# Stepwise mutation of a nanobody against a fungal CENP-V/GFA domain

Target, a CENP-V/GFA domain-containing protein from Glomerellales (possibly a single domain of it): MAISSCLCQALKIKIPGRPMAAALCHCSDCRKISGGAFGFNWVVALKDVEITGIPKTFSTTANSGNTVTSHFCNNCGVTLWRDGPASDGLMYLKAGTLDDFNDQKSVTPMAEIFVSKRLSWLGPVPGAAQKLEMK

Starting nanobody (VHH): QVQLVETGGGLVQPGGSLRLSCAASGFTFSDHDFGWARQVPGKGLEWVSYIRYNGLRMYQDSVKGRFTISRDNAKSTVYLQMNSLKPEDTAVYYCATRDAYQPGTIDSESWGQGTQVTVSS

Structure prediction before any mutation:
Amino acid sequence: MAISSCLCQALKIKIPGRPMAAALCHCSDCRKISGGAFGFNWVVALKDVEITGIPKTFSTTANSGNTVTSHFCNNCGVTLWRDGPASDGLMYLKAGTLDDFNDQKSVTPMAEIFVSKRLSWLGPVPGAAQKLEMK
Amino acid sequence: QVQLVETGGGLVQPGGSLRLSCAASGFTFSDHDFGWARQVPGKGLEWVSYIRYNGLRMYQDSVKGRFTISRDNAKSTVYLQMNSLKPEDTAVYYCATRDAYQPGTIDSESWGQGTQVTVSS
Repeated sequence: MAISSCLCQALKIKIPGRPMAAALCHCSDCRKISGGAFGFNWVVALKDVEITGIPKTFSTTANSGNTVTSHFCNNCGVTLWRDGPASDGLMYLKAGTLDDFNDQKSVTPMAEIFVSKRLSWLGPVPGAAQKLEMK
Repeated sequence: QVQLVETGGGLVQPGGSLRLSCAASGFTFSDHDFGWARQVPGKGLEWVSYIRYNGLRMYQDSVKGRFTISRDNAKSTVYLQMNSLKPEDTAVYYCATRDAYQPGTIDSESWGQGTQVTVSS
């Protein structure tokens, strides 16, 4: 089991110690949401998670027309995950929010998506599939 | 028009149980998220539990393990089972909902009128 949490600990997520998938996303939305150079997501099944605390939410429409909802701490502002009807039964956990980051080092991204948007000073992750879009 | 009607509040002794119901109408129930929030006298409104359109359940830490939120899409009703009640659970409990498919701003929920829960010896 692994634990993800916000800065103030009001939101905590217990998840399996390994995700179904791990990927970097270079799209502009993921940059804005993370506040960094890219998004880093663990994909986990919603049935396998245990959530403590209640996030605030913000929903947007993706290019596909599907609603995507960000879940964040109303006290400290950290975004822990995103989901939506197009990803039924799945949670896109922000992997940078995992506690004990060393335990998760063995799970490197298997893919990078939206790689045409990767900032030019970043190199590709070794061994990760390089995808122009979501798949 | 969105309508939410809470029932099931009342007076209960510490350690007791209550089940709150929220009957919903005026919208497509299965497209909505629902939550229970409470207002403790002299304090602000706080979320207690939340259930997503897909059944994902969430709880405030202080009620986790004691309260269970559920939904019955066929009856257009959301429930909050409250066990092991404590005096600090005393509050007006409100049902709230939002359309999970609508992009929107934060704090976009529609609210019921509330039901009083009092936990006292």

Residues are numbered sequentially along each chain, not by an antibody scheme. The site consisted mainly of target β-strands and adjoining loops. Binder CDR2 and nearby framework residues covered target E50 to P55, and CDR2 also reached target H71, W81, D83 and P85. CDR3 lay along target K56 to T60, with further contacts at target T67, F72 and P85.

All structures and binding effects were computed rather than measured.

## Step 1: R52N and Y53D

R52N and Y53D changed neighbouring CDR2 residues of the starting design. Binder R52 had hydrogen-bonded to target H71 and formed a salt bridge with target D83, while binder Y53 rested against target P85. After these mutations, the binder was predicted to bind far more loosely, and the starting design remained the running best.

The variant could not be placed reliably on the target. Removing a positive charge and adding a negative one near target D83 may have turned attraction into repulsion, although the two effects were not separated.

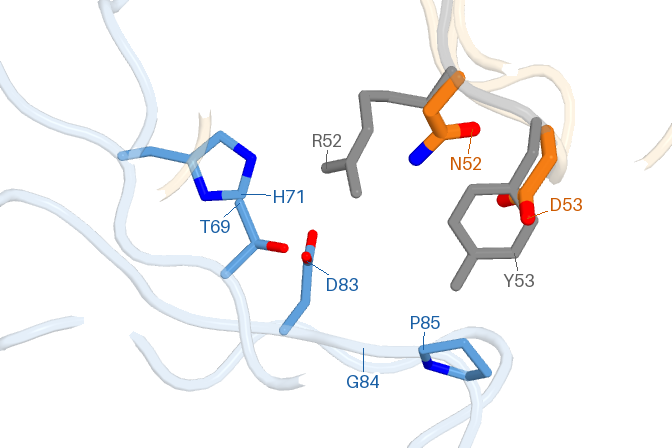
R52N and Y53D overlaid on the earlier pose near target H71, D83 and P85, with old side chains in gray, new ones in orange and target residues in blue. These views use one predicted model apiece and draw its polar contacts as dashes; the text goes by what most predictions agree on, which may be fewer bonds.

## Step 2: A100W

A100W enlarged a CDR3 residue that had only grazed target T67. When it was introduced into the running best, predicted binding declined sharply, and the mutation was discarded.

No dependable bound structure emerged. The bulky indole may not have fitted the space around the alanine, or it may have altered the shape of the loop.

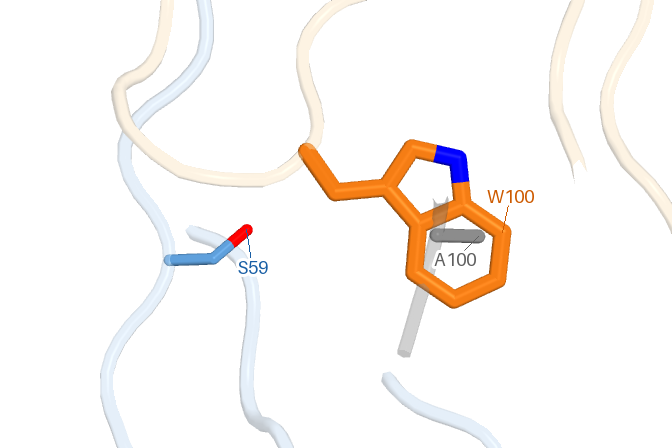
A100W overlaid on the earlier pose, beside target S59.

## Step 3: P103T

P103T replaced a CDR3 proline that had packed against target T60. The variant outperformed the running best in predicted binding and took its place.

Binder T103 contacted both S59 and T60 of the target, although a backbone hydrogen bond between binder Y101 and target T67 was lost. Threonine suits extended backbones and lacks proline's ring constraint, which may have let the loop settle along the target strand.

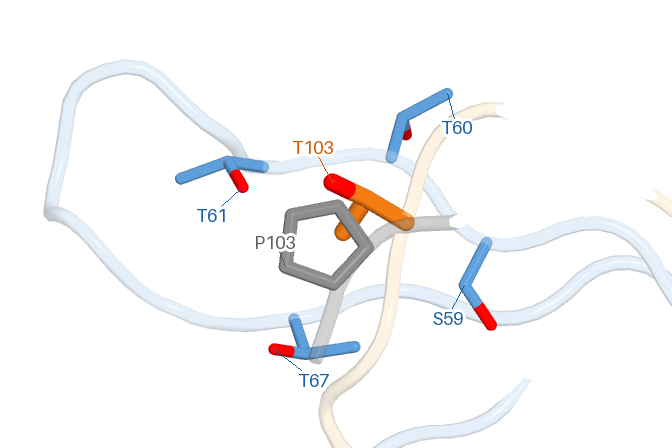
P103T with target S59, T60, T61 and T67.

## Step 4: N54I

N54I placed a hydrophobic side chain at a CDR2 position that had made marginal contact with target L46. The substitution was essentially neutral for predicted affinity and was not kept.

The new isoleucine packed against target L46. This contact may have been too peripheral to contribute much.

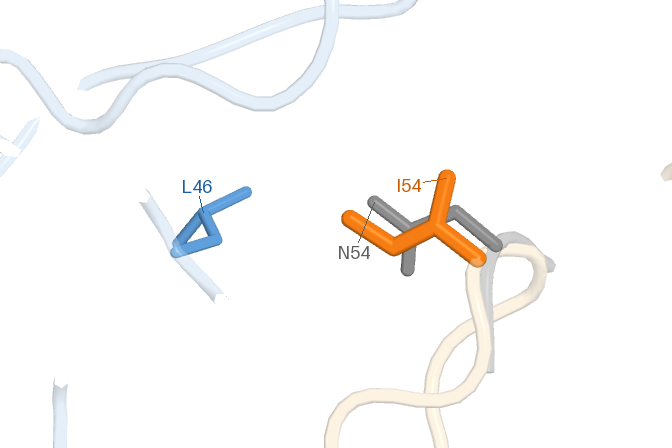
N54I beside target L46.

## Step 5: Y101T and D107E

Y101T and D107E altered CDR3, where Y101 had leaned on target P85 and D107 had formed a salt bridge with target K56. After both mutations, the binder was expected to bind more loosely, so neither was carried forward.

Binder T101 only brushed target T67, and E107 made no stable contact. Elsewhere, binder L56 gained contact with target L46, while binder I106 lost target F72. Keeping the negative charge did not preserve the salt bridge, perhaps because glutamate was too long. Loss of the aromatic ring may also have contributed.

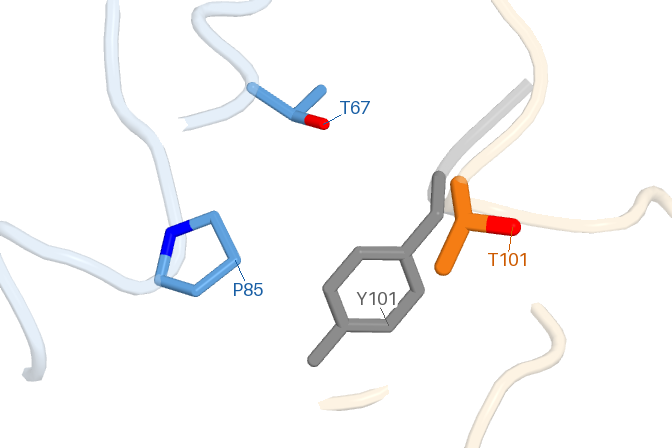
Y101T with target T67 and P85.

## Step 6: Y101N and T103W

Y101N and T103W replaced the CDR3 residues lying against target P85 and against target S59 and T60, respectively. When they entered the running best, modelled binding fell steeply, and the pair was dropped.

The bound arrangement was too uncertain to assign contacts. Tryptophan may have crowded a strand that accommodated proline and threonine, and asparagine would offer target P85 less packing surface than tyrosine.

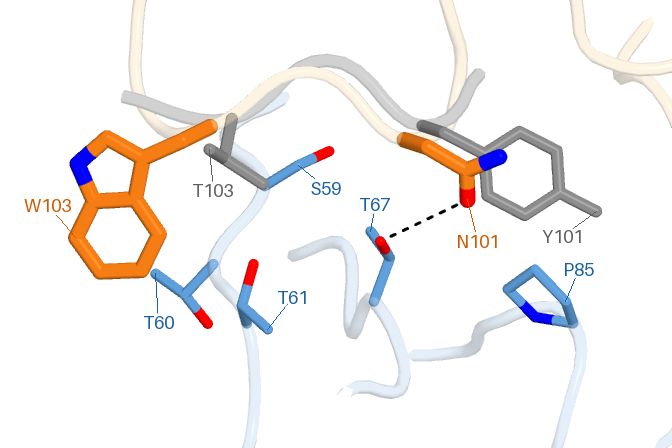
T103W and Y101N with target S59, T60, T61, T67 and P85.

## Step 7: T105L and D107G

T105L changed a CDR3 residue in faint contact with target T57 and F58, and D107G removed the carboxylate paired with target K56. This set underperformed the running best in predicted binding and was not retained.

Neither new residue touched the target consistently, although binder K64 gained packing against target T52. The missing salt bridge was a plausible cause, but effects of the leucine or of glycine's flexibility could not be excluded.

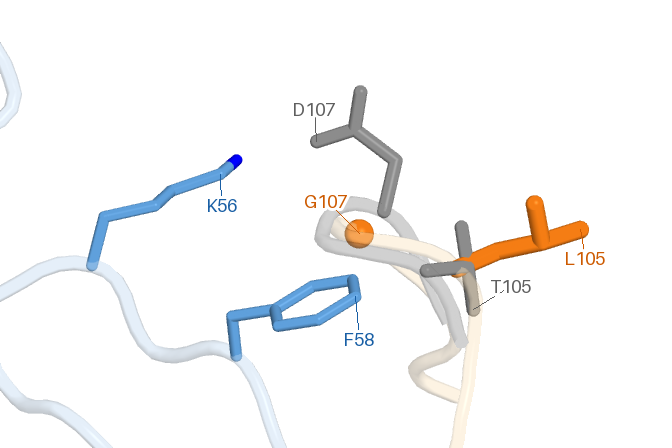
T105L and D107G with target K56 and F58.

## Step 8: Y59D and I106L

Y59D changed a CDR2 residue whose backbone hydrogen-bonded to that of target G53. I106L changed a CDR3 residue nestled against target K56, F58 and F72. Together, the substitutions left computed affinity about the same and were not adopted.

Both positions kept their contacts, while binder K64 exchanged its hydrogen bond to target T52 for packing. The tolerance probably arose because a backbone bond needs no particular side chain and leucine resembles isoleucine in size and hydrophobicity.

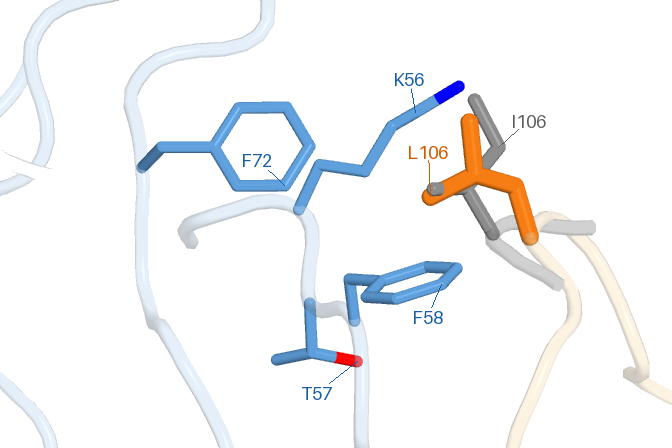
I106L with target K56, T57, F58 and F72.

## Step 9: M58L and I106E

M58L replaced a CDR2 methionine lying against target I51 and P55, and I106E put a charge at the position contacting target K56, F58 and F72. After these mutations, predicted binding was much weaker, and the running best was unchanged.

No reliable complex was obtained. Burying a carboxylate against phenylalanine rings would probably be costly, even with target K56 nearby, though M58L may have shared responsibility.

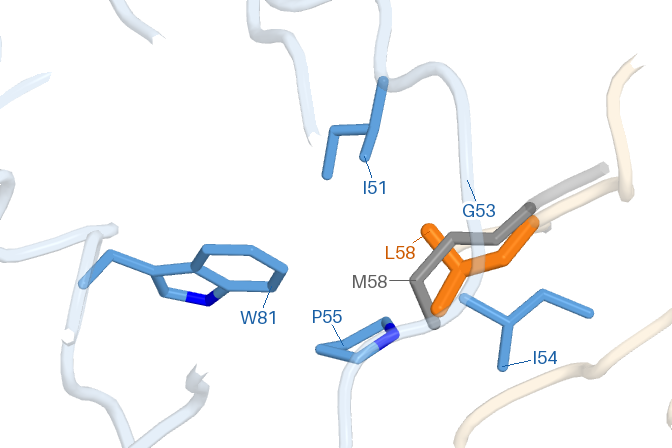
M58L with target I51, G53, I54, P55 and W81.

## Step 10: D107R

D107R reversed the charge of the binder residue salt-bridged to target K56. When it was introduced into the running best, predicted binding declined, and the aspartate was retained.

R107 found no lasting partner. Binder I106 lost contact with target F72, and binder K64 gained packing against target T52. This single mutation tied the decline to position 107, most likely through loss of the ion pair and possibly through repulsion from the target lysine.

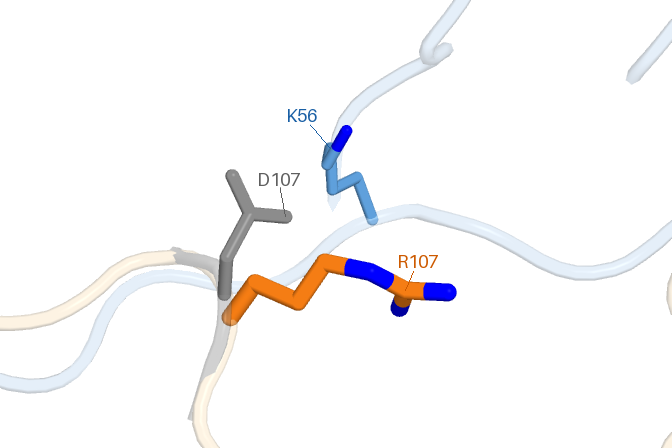
D107R beside target K56.

## Step 11: R52T and M58L

R52T and M58L altered CDR2, where R52 had engaged target H71 and D83, and M58 had covered target I51 and P55. The pair fell far short of the running best in predicted binding and was discarded.

Binder L58 kept the methionine's contacts, whereas binder T52 made no persistent contact, and binder I106 lost target F72. This pattern suggested that the missing hydrogen bond and salt bridge at position 52 mattered most, although neither mutation was tested alone.

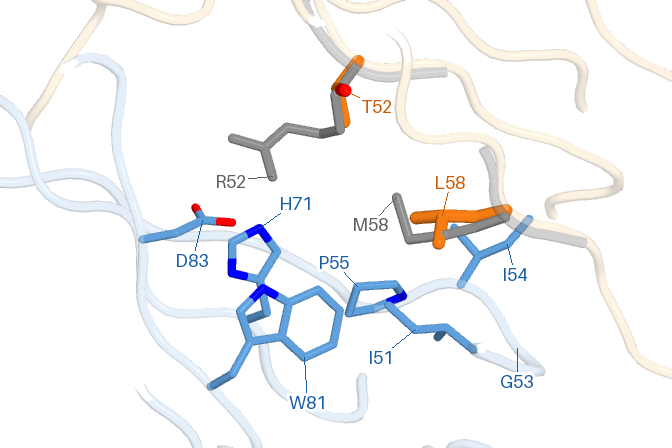
M58L and R52T with target I51, P55, H71, W81 and D83.

## Step 12: Y53D and Y101F

Y53D and Y101F replaced two binder tyrosines. In the running best, Y53 had skimmed target G84 and P85, and Y101 had packed against that same proline. The substitutions greatly reduced predicted affinity and were not kept.

The variant's position on the target was uncertain. Because Y101F removed only a hydroxyl, the aspartate was the likelier cause, as it would pack poorly on proline and bring negative charge near target D83. Step 1 was consistent with this reading, but neither step isolated Y53D.

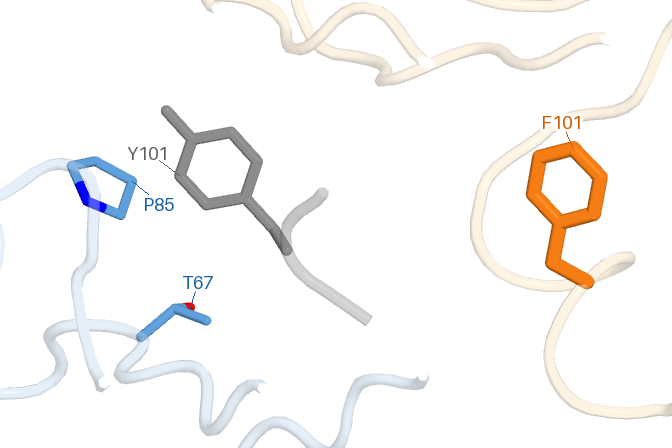
Y101F overlaid on the earlier pose, with target T67 and P85.

## Step 13: R52K and T105Q

R52K exchanged the basic residue bonded to target H71 and D83, and T105Q lengthened a side chain that lightly touched target T57 and F58. After these mutations, the binder was predicted to bind more tightly and became the running best.

Binder K52 kept the hydrogen bond and salt bridge, Q105 remained in marginal contact, and I106 lost target F72. Lysine apparently supplied the charge and reach that asparagine and threonine lacked. The contacts did not explain the gain, however, and neither mutation could be credited separately.

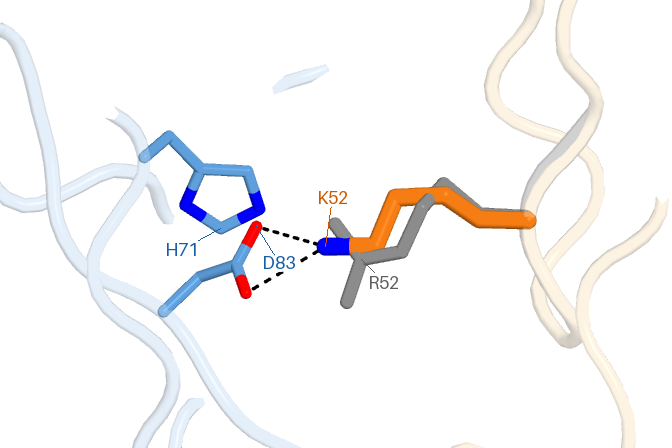
R52K with target H71 and D83.

## Step 14: N54K

N54K added a positive charge at the CDR2 position that grazed target L46. When it was introduced into the running best, computed binding held steady, and the asparagine stayed.

Binder K54 formed a salt bridge with target D88. The cost of desolvating and ordering the lysine may have offset the attraction. As with N54I, a new contact brought no clear predicted benefit.

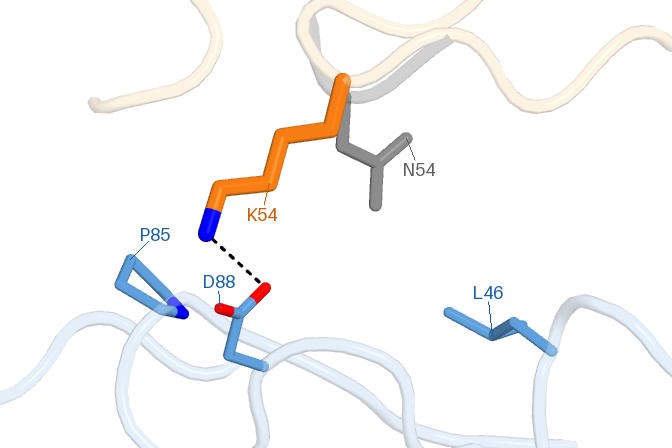
N54K with target L46, P85 and D88.

## Step 15: Y53L and D99N

Y53L replaced the CDR2 tyrosine resting on target P85, and D99N neutralised a CDR3 residue with no stable target contact. This set surpassed the running best in predicted binding, and both mutations were carried forward.

Binder L53 still packed against target P85, and N99 remained without a steady partner, so the contacts left the gain unexplained. Leucine may have fitted the proline better, or removing the charge may have favoured the bound shape of CDR3.

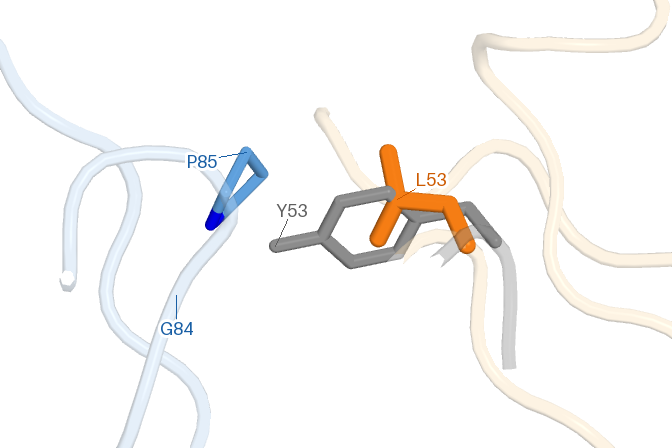
Y53L with target G84 and P85.

## Step 16: L56V

L56V shortened a CDR2 side chain that had spanned target L46 and I51. The substitution reduced predicted affinity and was not adopted.

Binder V56 kept target L46 but lost target I51. Binder I106 regained target F72, and binder D107 added packing against target K56, evidently without compensating. Valine was probably too short to cover the hydrophobic patch.

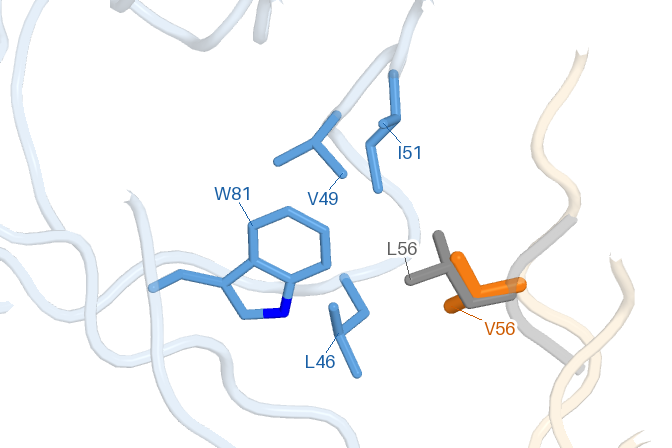
L56V with target L46, V49, I51 and W81.

## The design with R52K, Y53L, D99N, P103T and T105Q

The best design overall came from step 15 and included the mutations of steps 3 and 13. Its interface was modelled with confidence, and its predicted binding was far better than that of the starting design.

Final nanobody: QVQLVETGGGLVQPGGSLRLSCAASGFTFSDHDFGWARQVPGKGLEWVSYIKLNGLRMYQDSVKGRFTISRDNAKSTVYLQMNSLKPEDTAVYYCATRNAYQTGQIDSESWGQGTQVTVSS

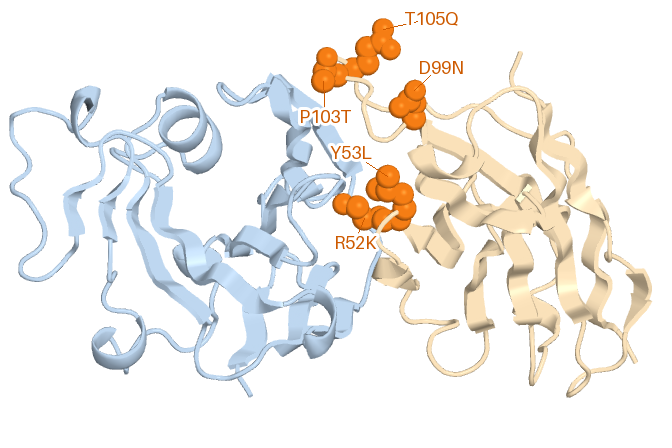
The whole final complex, with the target in pale blue, the binder in pale orange and side chains differing from the start as orange spheres.

## What the predictions favoured

The predictions favoured charge pairing in both contacting loops. Binder position 52 suited a long, basic side chain directed at target H71 and D83, with lysine in the best design. Position 107 suited aspartate opposite target K56, and every variant that replaced it, even with glutamate, fared worse.

Nonpolar packing accompanied these pairs. The favoured binder residues were leucine or tyrosine at 53 against target P85, leucine at 56 across target L46 and I51, and isoleucine or leucine at 106 against target K56 and F58. Threonine was preferred to proline at 103, beside target S59 and T60. Binder M58 and Y101 appeared worth keeping, although each was changed only alongside another mutation.

Backbone hydrogen bonds from binder 59 and 104 to target G53 and S59 also supported the interface, as did the untested binder residues W47, Y50, D61, K64 and R98. Extra contacts from binder position 54 made little difference. The predictions disfavoured designs with short neutral residues at 52, acidic residues at 53 or 106, valine at 56, or tryptophan at 100 or 103.